Engineer: The target is ribulose-phosphate 3-epimerase from Planctomycetota, possibly just one domain of it, and the binder is an 89-residue minibinder.

Target sequence: MAAITVLPSLLSADFSRLAEELERCEAAGARRLHVDVMDGHFVPNLTFGPFIIEAMRRSTKLPLDVHLMISDPVRYARDFRSAGADAITIHVEAVGPRDIATAIDRVRVTGAQVGLAFNPDTDPELWFPHFHTVDLVMFMTVYPGFGGQAFIPQVRPRIRATRSAFPSLAIQVDGGINRDTIPLVVTDGADRLVTGNAFFKDADPAGFLRWAEACKPARSRE

Starting design: NRSQELKAQLIRGTEMMIEYFKKGRKKASDPELRREYKKFRKRYKRLLKKVKKSKGFDYKLFAKYMKGMNDFDDYMEKFNKRMEKKAKQ

The two are predicted to dock like this:
Amino acid sequence: MAAITVLPSLLSADFSRLAEELERCEAAGARRLHVDVMDGHFVPNLTFGPFIIEAMRRSTKLPLDVHLMISDPVRYARDFRSAGADAITIHVEAVGPRDIATAIDRVRVTGAQVGLAFNPDTDPELWFPHFHTVDLVMFMTVYPGFGGQAFIPQVRPRIRATRSAFPSLAIQVDGGINRDTIPLVVTDGADRLVTGNAFFKDADPAGFLRWAEACKPARSRE
Amino acid sequence: NRSQELKAQLIRGTEMMIEYFKKGRKKASDPELRREYKKFRKRYKRLLKKVKKSKGFDYKLFAKYMKGMNDFDDYMEKFNKRMEKKAKQ
């Protein structure tokens, strides 16, 4: 269906050598980069906001896919867009069902692509009416905030249900995405694969990226 | 100003990491994991002292902040894999 895209997550990059890390991503054939923003309130961790996006923008022309793990994402969406974000993904849990339609509109008017992110415990089906108005949805396959967590397989049926209901929607996954889990989530219908250490620590990042992007859904066993 | 604002955010973030490792150690029962939580908490306490002494925002100190998170994530990934193997035996 849609081409599989690997998005290296800059959370796993060496920030003392940011320009070199971005060059490695480009040389490996990456076509989009993923940036995690955490505010210490929505998640118990903190990465810095727009200044990181500005720094990346100075060193790369690749699209920057910004994931906002922050308590008031709508308030800051314009700042992230101005800093260089090409896509802005906000958590439904940070906004709530009553306000999500307005939040989508406010992110869209910045000129960025709009994404909705879901924590592992959040049922996406309650939010399906809004999926026609966004450019992507993103499933956290670990709880947000910290890396090194194991992939949560209970998220897989939700990925499948979403792909079944929205055949053409970009479906992104983030958390524990590596050589073991990529075939699983691609089979479920994910087509945007956020990878951290799996990309940056691979002996051959270009080979990893080519392998992952060549994955195809396994045939159903009936 | 922007430099002082960013420095304040780095102080806050570093204090949060110190607390995170304190809570993690309190919850951990595995002796190796408890030692690692203590080690990383100490690492961030040293970093906090440097951040507070800095004239303004220092990107090198921010990079060390991020490096510590990456190092701990690397450790936890390997630790969890070892524990999964032990559980299967």

How does the binder sit?

Analyst: Its first and third helices lie across a site made of target loops and short stretches of helix. Helix 1 runs from target E54 and F51, past F48, to the loop around H41 and to F146. Helix 3 covers target F15 and continues toward G147, G148 and N197. All the structures and binding outcomes here are computed estimates, and none has been measured.

Engineer: The first variant is N80D, in helix 3. What does the asparagine do?

Analyst: It hydrogen-bonds to the backbone of target G148. With aspartate, predicted affinity decreases. D80 only grazes G148, while binder M16 picks up target L46. Asparagine can donate a hydrogen bond and aspartate cannot, which may explain the loss. The starting design remains the incumbent, the best so far.

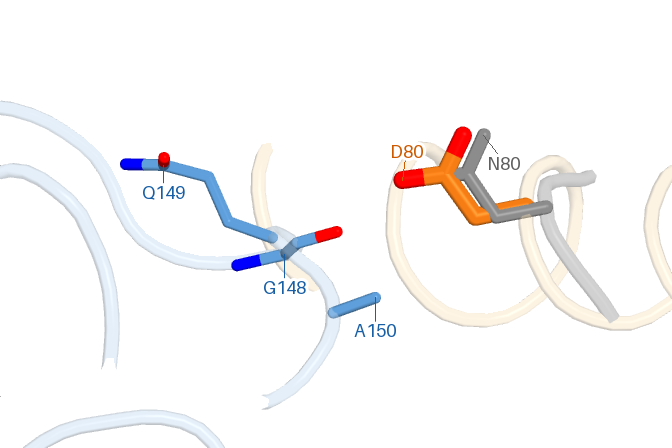
N80D beside target G148, Q149 and A150, with the old side chain gray, the new one orange and target residues blue. Here and below, any dashes link polar atoms that lie close in one sampled model; the description keeps to bonds found in a majority of the models.

Engineer: What about Y59K, also in helix 3?

Analyst: The tyrosine rests against target F15 and F51 and hydrogen-bonds to the F15 backbone. The mutation is predicted to be strongly deleterious. K59 finds no lasting partner, although binder Y20 gains target P44. A flexible, charged chain is probably a poor substitute for a ring among phenylalanines.

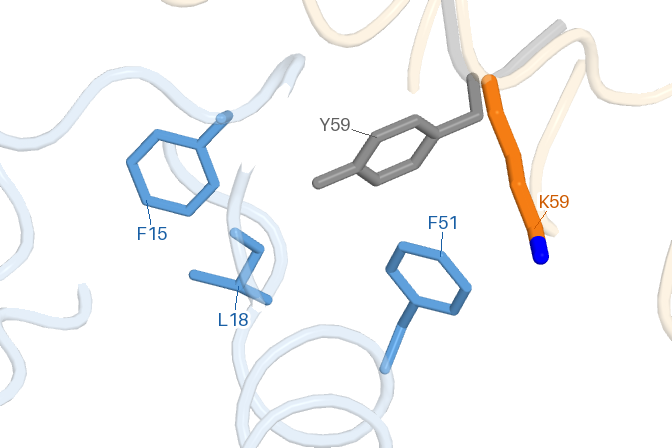
Y59K with target F15, L18 and F51.

Engineer: And M66F, further along that helix?

Analyst: The methionine lies against target F15 and T47. The variant is predicted to bind more weakly, even though F66 keeps both and adds target L11 and F48. The contacts don't explain this, though a rigid ring may fit less comfortably than a pliable chain.

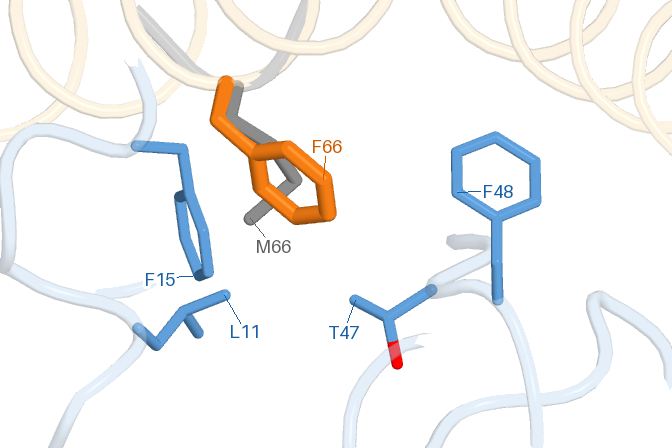
M66F among target L11, F15, T47 and F48.

Engineer: How does D73Q fare?

Analyst: This helix 3 aspartate sits against target G147 and hydrogen-bonds to its backbone. Predicted affinity is much lower with glutamine. Q73 still touches G147 but loses the bond, and new contacts from binder M69, N70 and E77 don't compensate. A short carboxylate may be just what this glycine loop's backbone needs.

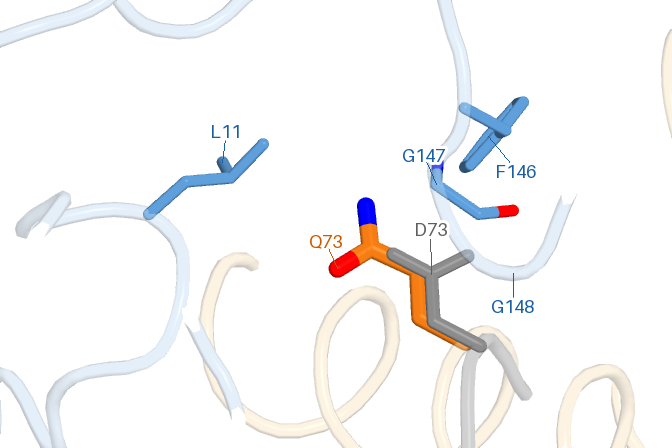
D73Q with target L11, F146, G147 and G148.

Engineer: Next door is D74S.

Analyst: D74 hydrogen-bonds to target N197. Predicted affinity increases with serine. S74 keeps that bond, and binder E77 now reaches N197 too. A small, neutral hydroxyl may do the same job with less cost for burying charge. This variant becomes the incumbent.

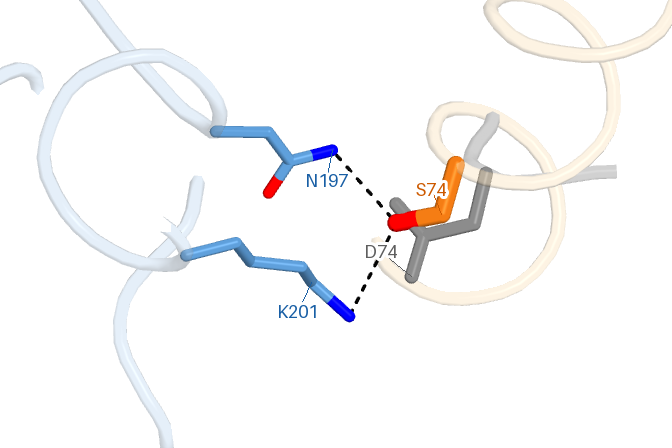
D74S near target N197 and K201.

Engineer: With S74 in place, what does L10R do?

Analyst: L10, in helix 1, leans on target F48. The predicted effect is positive. R10 hydrogen-bonds to the backbone of target T47, and binder M66 gains target F48, while binder Q9 loses F48 and binder Y59 loses target F51. Arginine's reach to an available backbone carbonyl probably outweighs the lost packing. The incumbent now carries D74S and L10R.

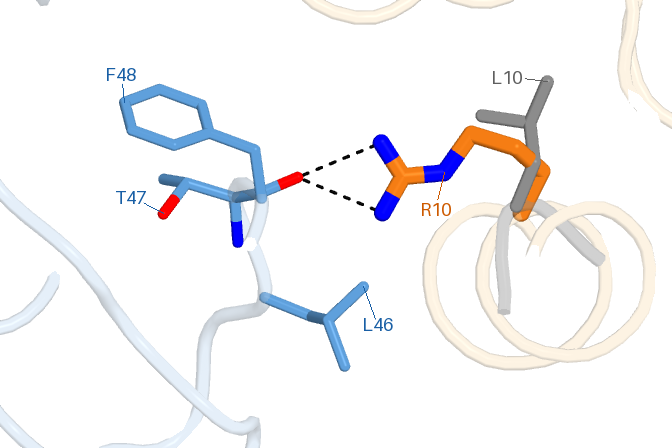
L10R alongside target L46, T47 and F48.

Engineer: What happens with R2L, at the start of helix 1?

Analyst: R2 forms a salt bridge with target E54. Leucine is predicted to be deleterious. It makes no persistent contact with the target, so the lost charge pair is the likely cause.

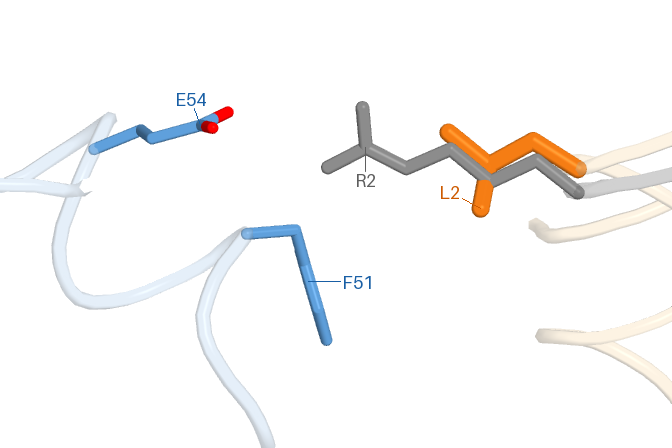
R2L with target F51 and E54.

Engineer: Back in helix 3, what about D73L?

Analyst: The aspartate holds the backbone of target G147, as before. Predicted affinity decreases sharply. The complex cannot be modelled reliably, so there are no new contacts to interpret. Leucine's side chain cannot hydrogen-bond, which plausibly matters here as losing that bond seems to with glutamine.

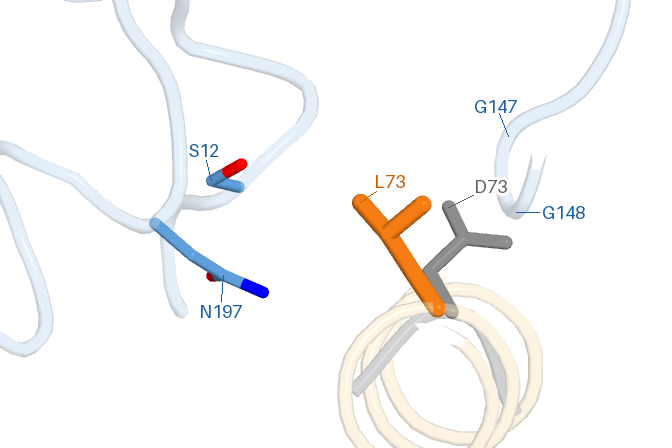
D73L with target S12, G147, G148 and N197.

Engineer: And M16I, in helix 1?

Analyst: Binder M16 nestles against target G40, P44 and N45. The mutation is predicted to be neutral. I16 only brushes those residues and L46, suggesting that close packing here adds little. The incumbent keeps its methionine.

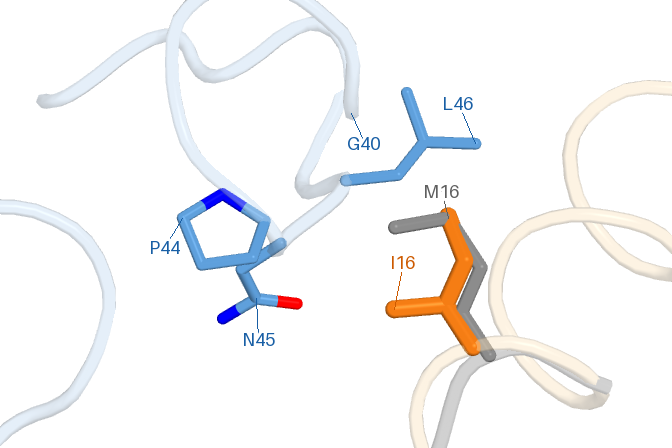
M16I against target G40, P44, N45 and L46.

Engineer: What does F62W give?

Analyst: F62, in helix 3, sits among target F15, F48 and I52. The variant is predicted to bind far more weakly. Yet W62 keeps those neighbors, adds target F51 and hydrogen-bonds to the target T47 backbone, while binder R10 gains a bond to the target L46 backbone. The contacts alone don't account for the drop, but the larger ring may crowd the patch.

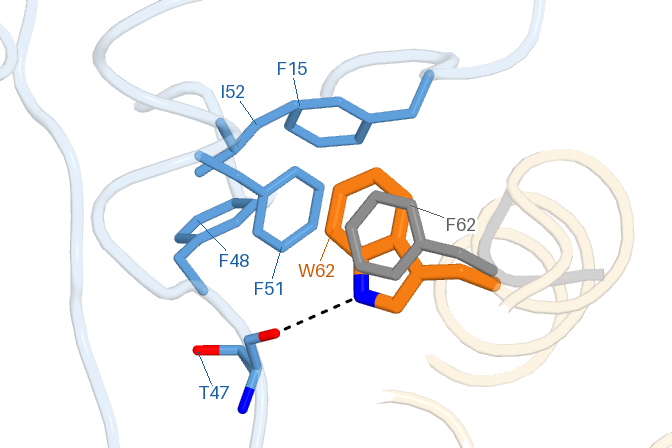
F62W among target F15, T47, F48, F51 and I52.

Engineer: How about M66V?

Analyst: In the incumbent, M66 touches target F15 and F48. Predicted affinity is lower with valine. V66 retains only F15, while binder F62 and M69 pick up target T47 and binder R10 bonds to the target L46 backbone. Since phenylalanine also falls short, this spot may want length together with flexibility.

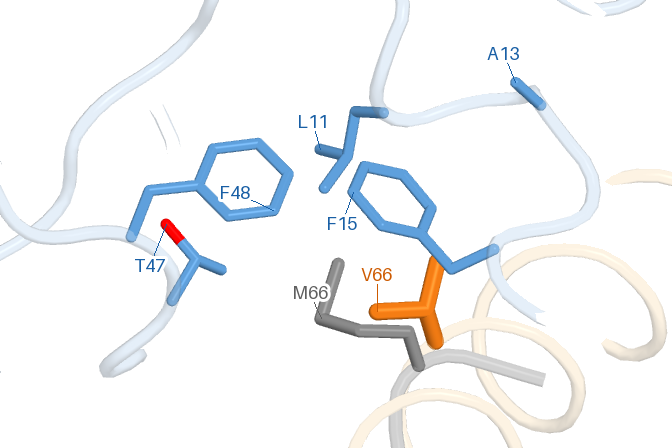
M66V with target L11, A13, F15, T47 and F48.

Engineer: About a helical turn away is M69L.

Analyst: M69 makes only glancing contact with target N45 and T47. Predicted affinity is essentially unchanged. L69 skims target N45 and F146, and binder E77 loses target N197. Neither hydrophobic side chain seems to contribute much, and the incumbent stands.

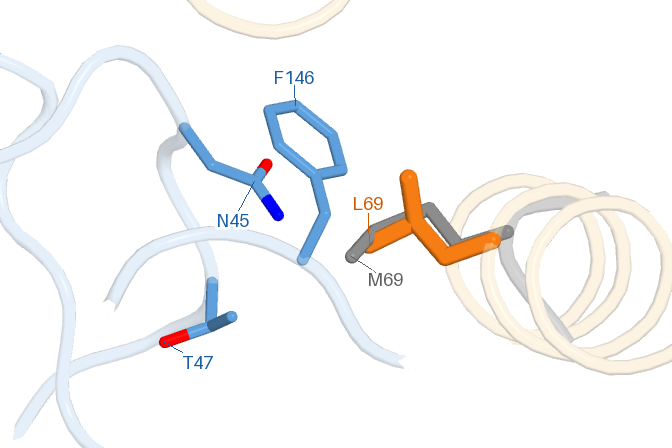
M69L near target N45, T47 and F146.

Engineer: What about F62L?

Analyst: This removes the ring lying among target F15, F48 and I52. The predicted effect is negligible. L62 keeps only I52, binder M16 loses target N45, and binder R10 gains the bond to the target L46 backbone. Taken with tryptophan, this suggests the position tolerates a smaller hydrophobe better than a larger one. F62 stays.

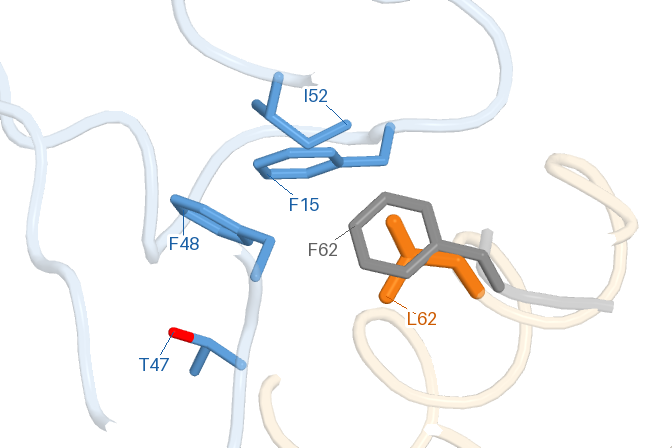
F62L with target F15, T47, F48 and I52.

Engineer: And F57K, in the loop before helix 3?

Analyst: F57 rests on target F51. The predicted effect is strongly negative. K57 has no stable hold on the target. Binder R10 and M66 gain contacts, but binder D73 loses its bond to target G147 and binder E77 loses target N197. Such distant changes suggest the aromatic pairing helps seat the whole binder.

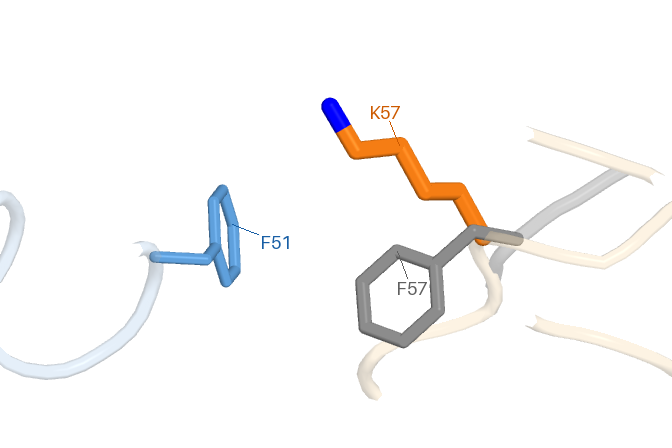
F57K beside target F51.

Engineer: What does R2V do?

Analyst: It replaces the arginine paired with target E54. Predicted affinity decreases. Like leucine, valine makes no dependable contact, which again points to the value of the salt bridge.

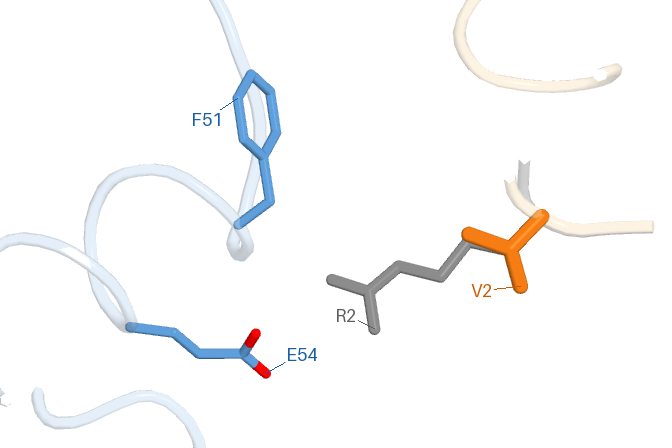
R2V with target F51 and E54.

Engineer: How does D73R turn out?

Analyst: Here the aspartate bonded to the target G147 backbone gives way to the opposite charge. The variant is predicted to bind much more weakly. R73 turns to target L11, touching it and bonding to its backbone, and also bonds to target S12. Binder R10 and M69 gain contacts, but binder L6 loses target F51 and binder F62 loses target I52. New hydrogen bonds apparently cannot replace the one to G147.

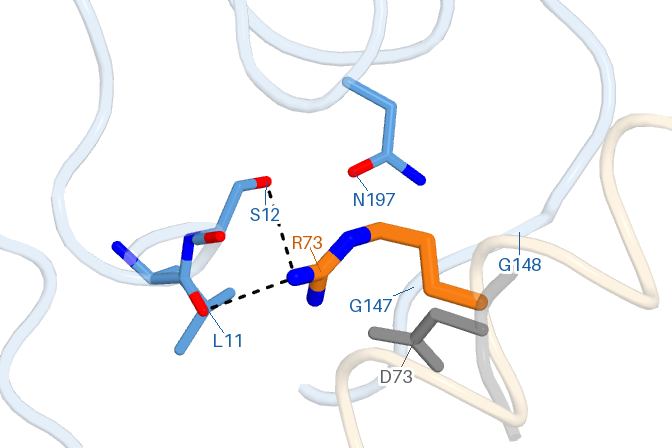
D73R with target L11, S12, G147, G148 and N197.

Engineer: And N70Y, in the same helix?

Analyst: N70 lies against target S12 and hydrogen-bonds to the backbone of target L11, S12 and A13. Tyrosine is predicted to be highly deleterious. No trustworthy model of the complex emerges, so the reason is uncertain, but a bulky ring probably cannot fit where the small amide meets the backbone.

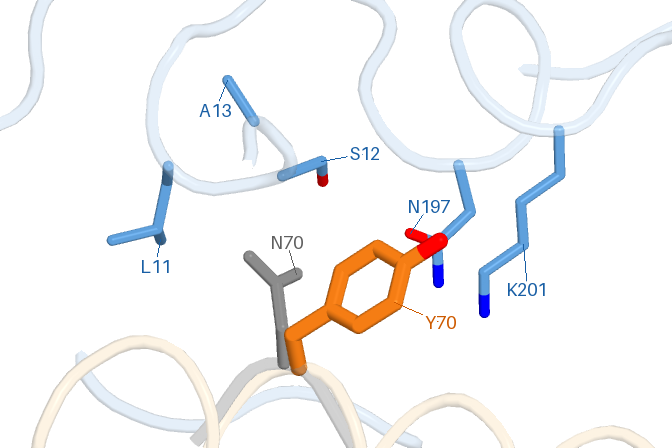
N70Y with target L11, S12, A13, N197 and K201.

Engineer: What about M69Q?

Analyst: The methionine, again, only skims target N45 and T47. Glutamine is predicted to be beneficial. Q69 hydrogen-bonds to target N45. With similar reach and a polar tip, it likely makes use of a partner that methionine and leucine merely approach. This variant becomes the incumbent.

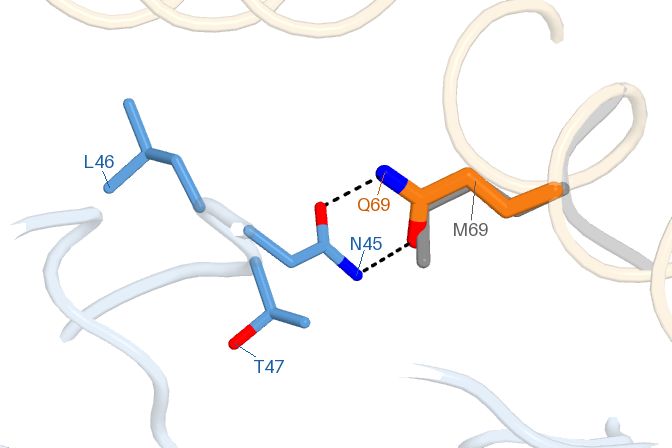
M69Q beside target N45, L46 and T47.

Engineer: Which design comes out best overall?

Analyst: The one carrying L10R, M69Q and D74S. Its predicted affinity is much higher than the starting design's, and its interface is modelled with confidence.

Final design: NRSQELKAQRIRGTEMMIEYFKKGRKKASDPELRREYKKFRKRYKRLLKKVKKSKGFDYKLFAKYMKGQNDFDSYMEKFNKRMEKKAKQ

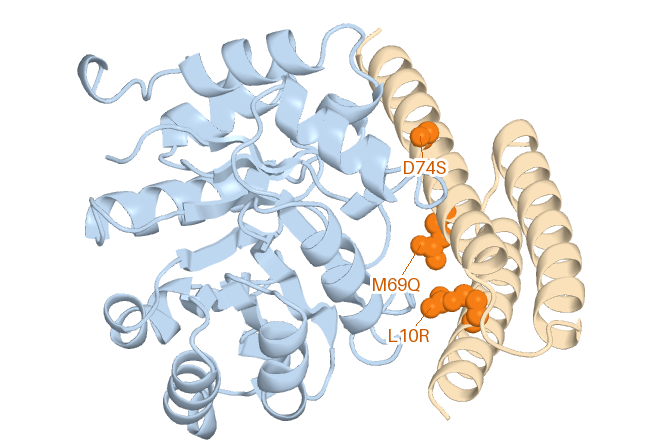
The whole final complex, with the target pale blue, the binder pale orange and the side chains changed by L10R, M69Q and D74S as orange spheres.

Engineer: So what does this target want from a binder?

Analyst: The predictions favor well-fitted hydrophobic side chains over target F15, F48, F51 and I52. On the binder, that means keeping the aromatic rings of F57 and Y59, a flexible methionine at 66, and phenylalanine or leucine at 62.

Around that patch they favor polar groups of the right reach, many meeting the target's backbone. Binder D73 to target G147 and binder N70 to the backbone around target S12 look especially sensitive. Binder N80 to target G148 and the salt bridge from binder R2 to target E54 also count. The predicted gains come from binder R10 reaching target T47, binder Q69 reaching target N45, and a small, neutral binder S74 beside target N197. Binder position 16 accepts methionine or isoleucine.

The predictions argue against lysine at binder positions 57 and 59, larger rings at 62, 66 and 70, valine at 66, aspartate at 80, hydrophobes at 2, and replacing D73. Extra contacts alone are a poor guide, since F62W and M66F both add them and both lower predicted affinity.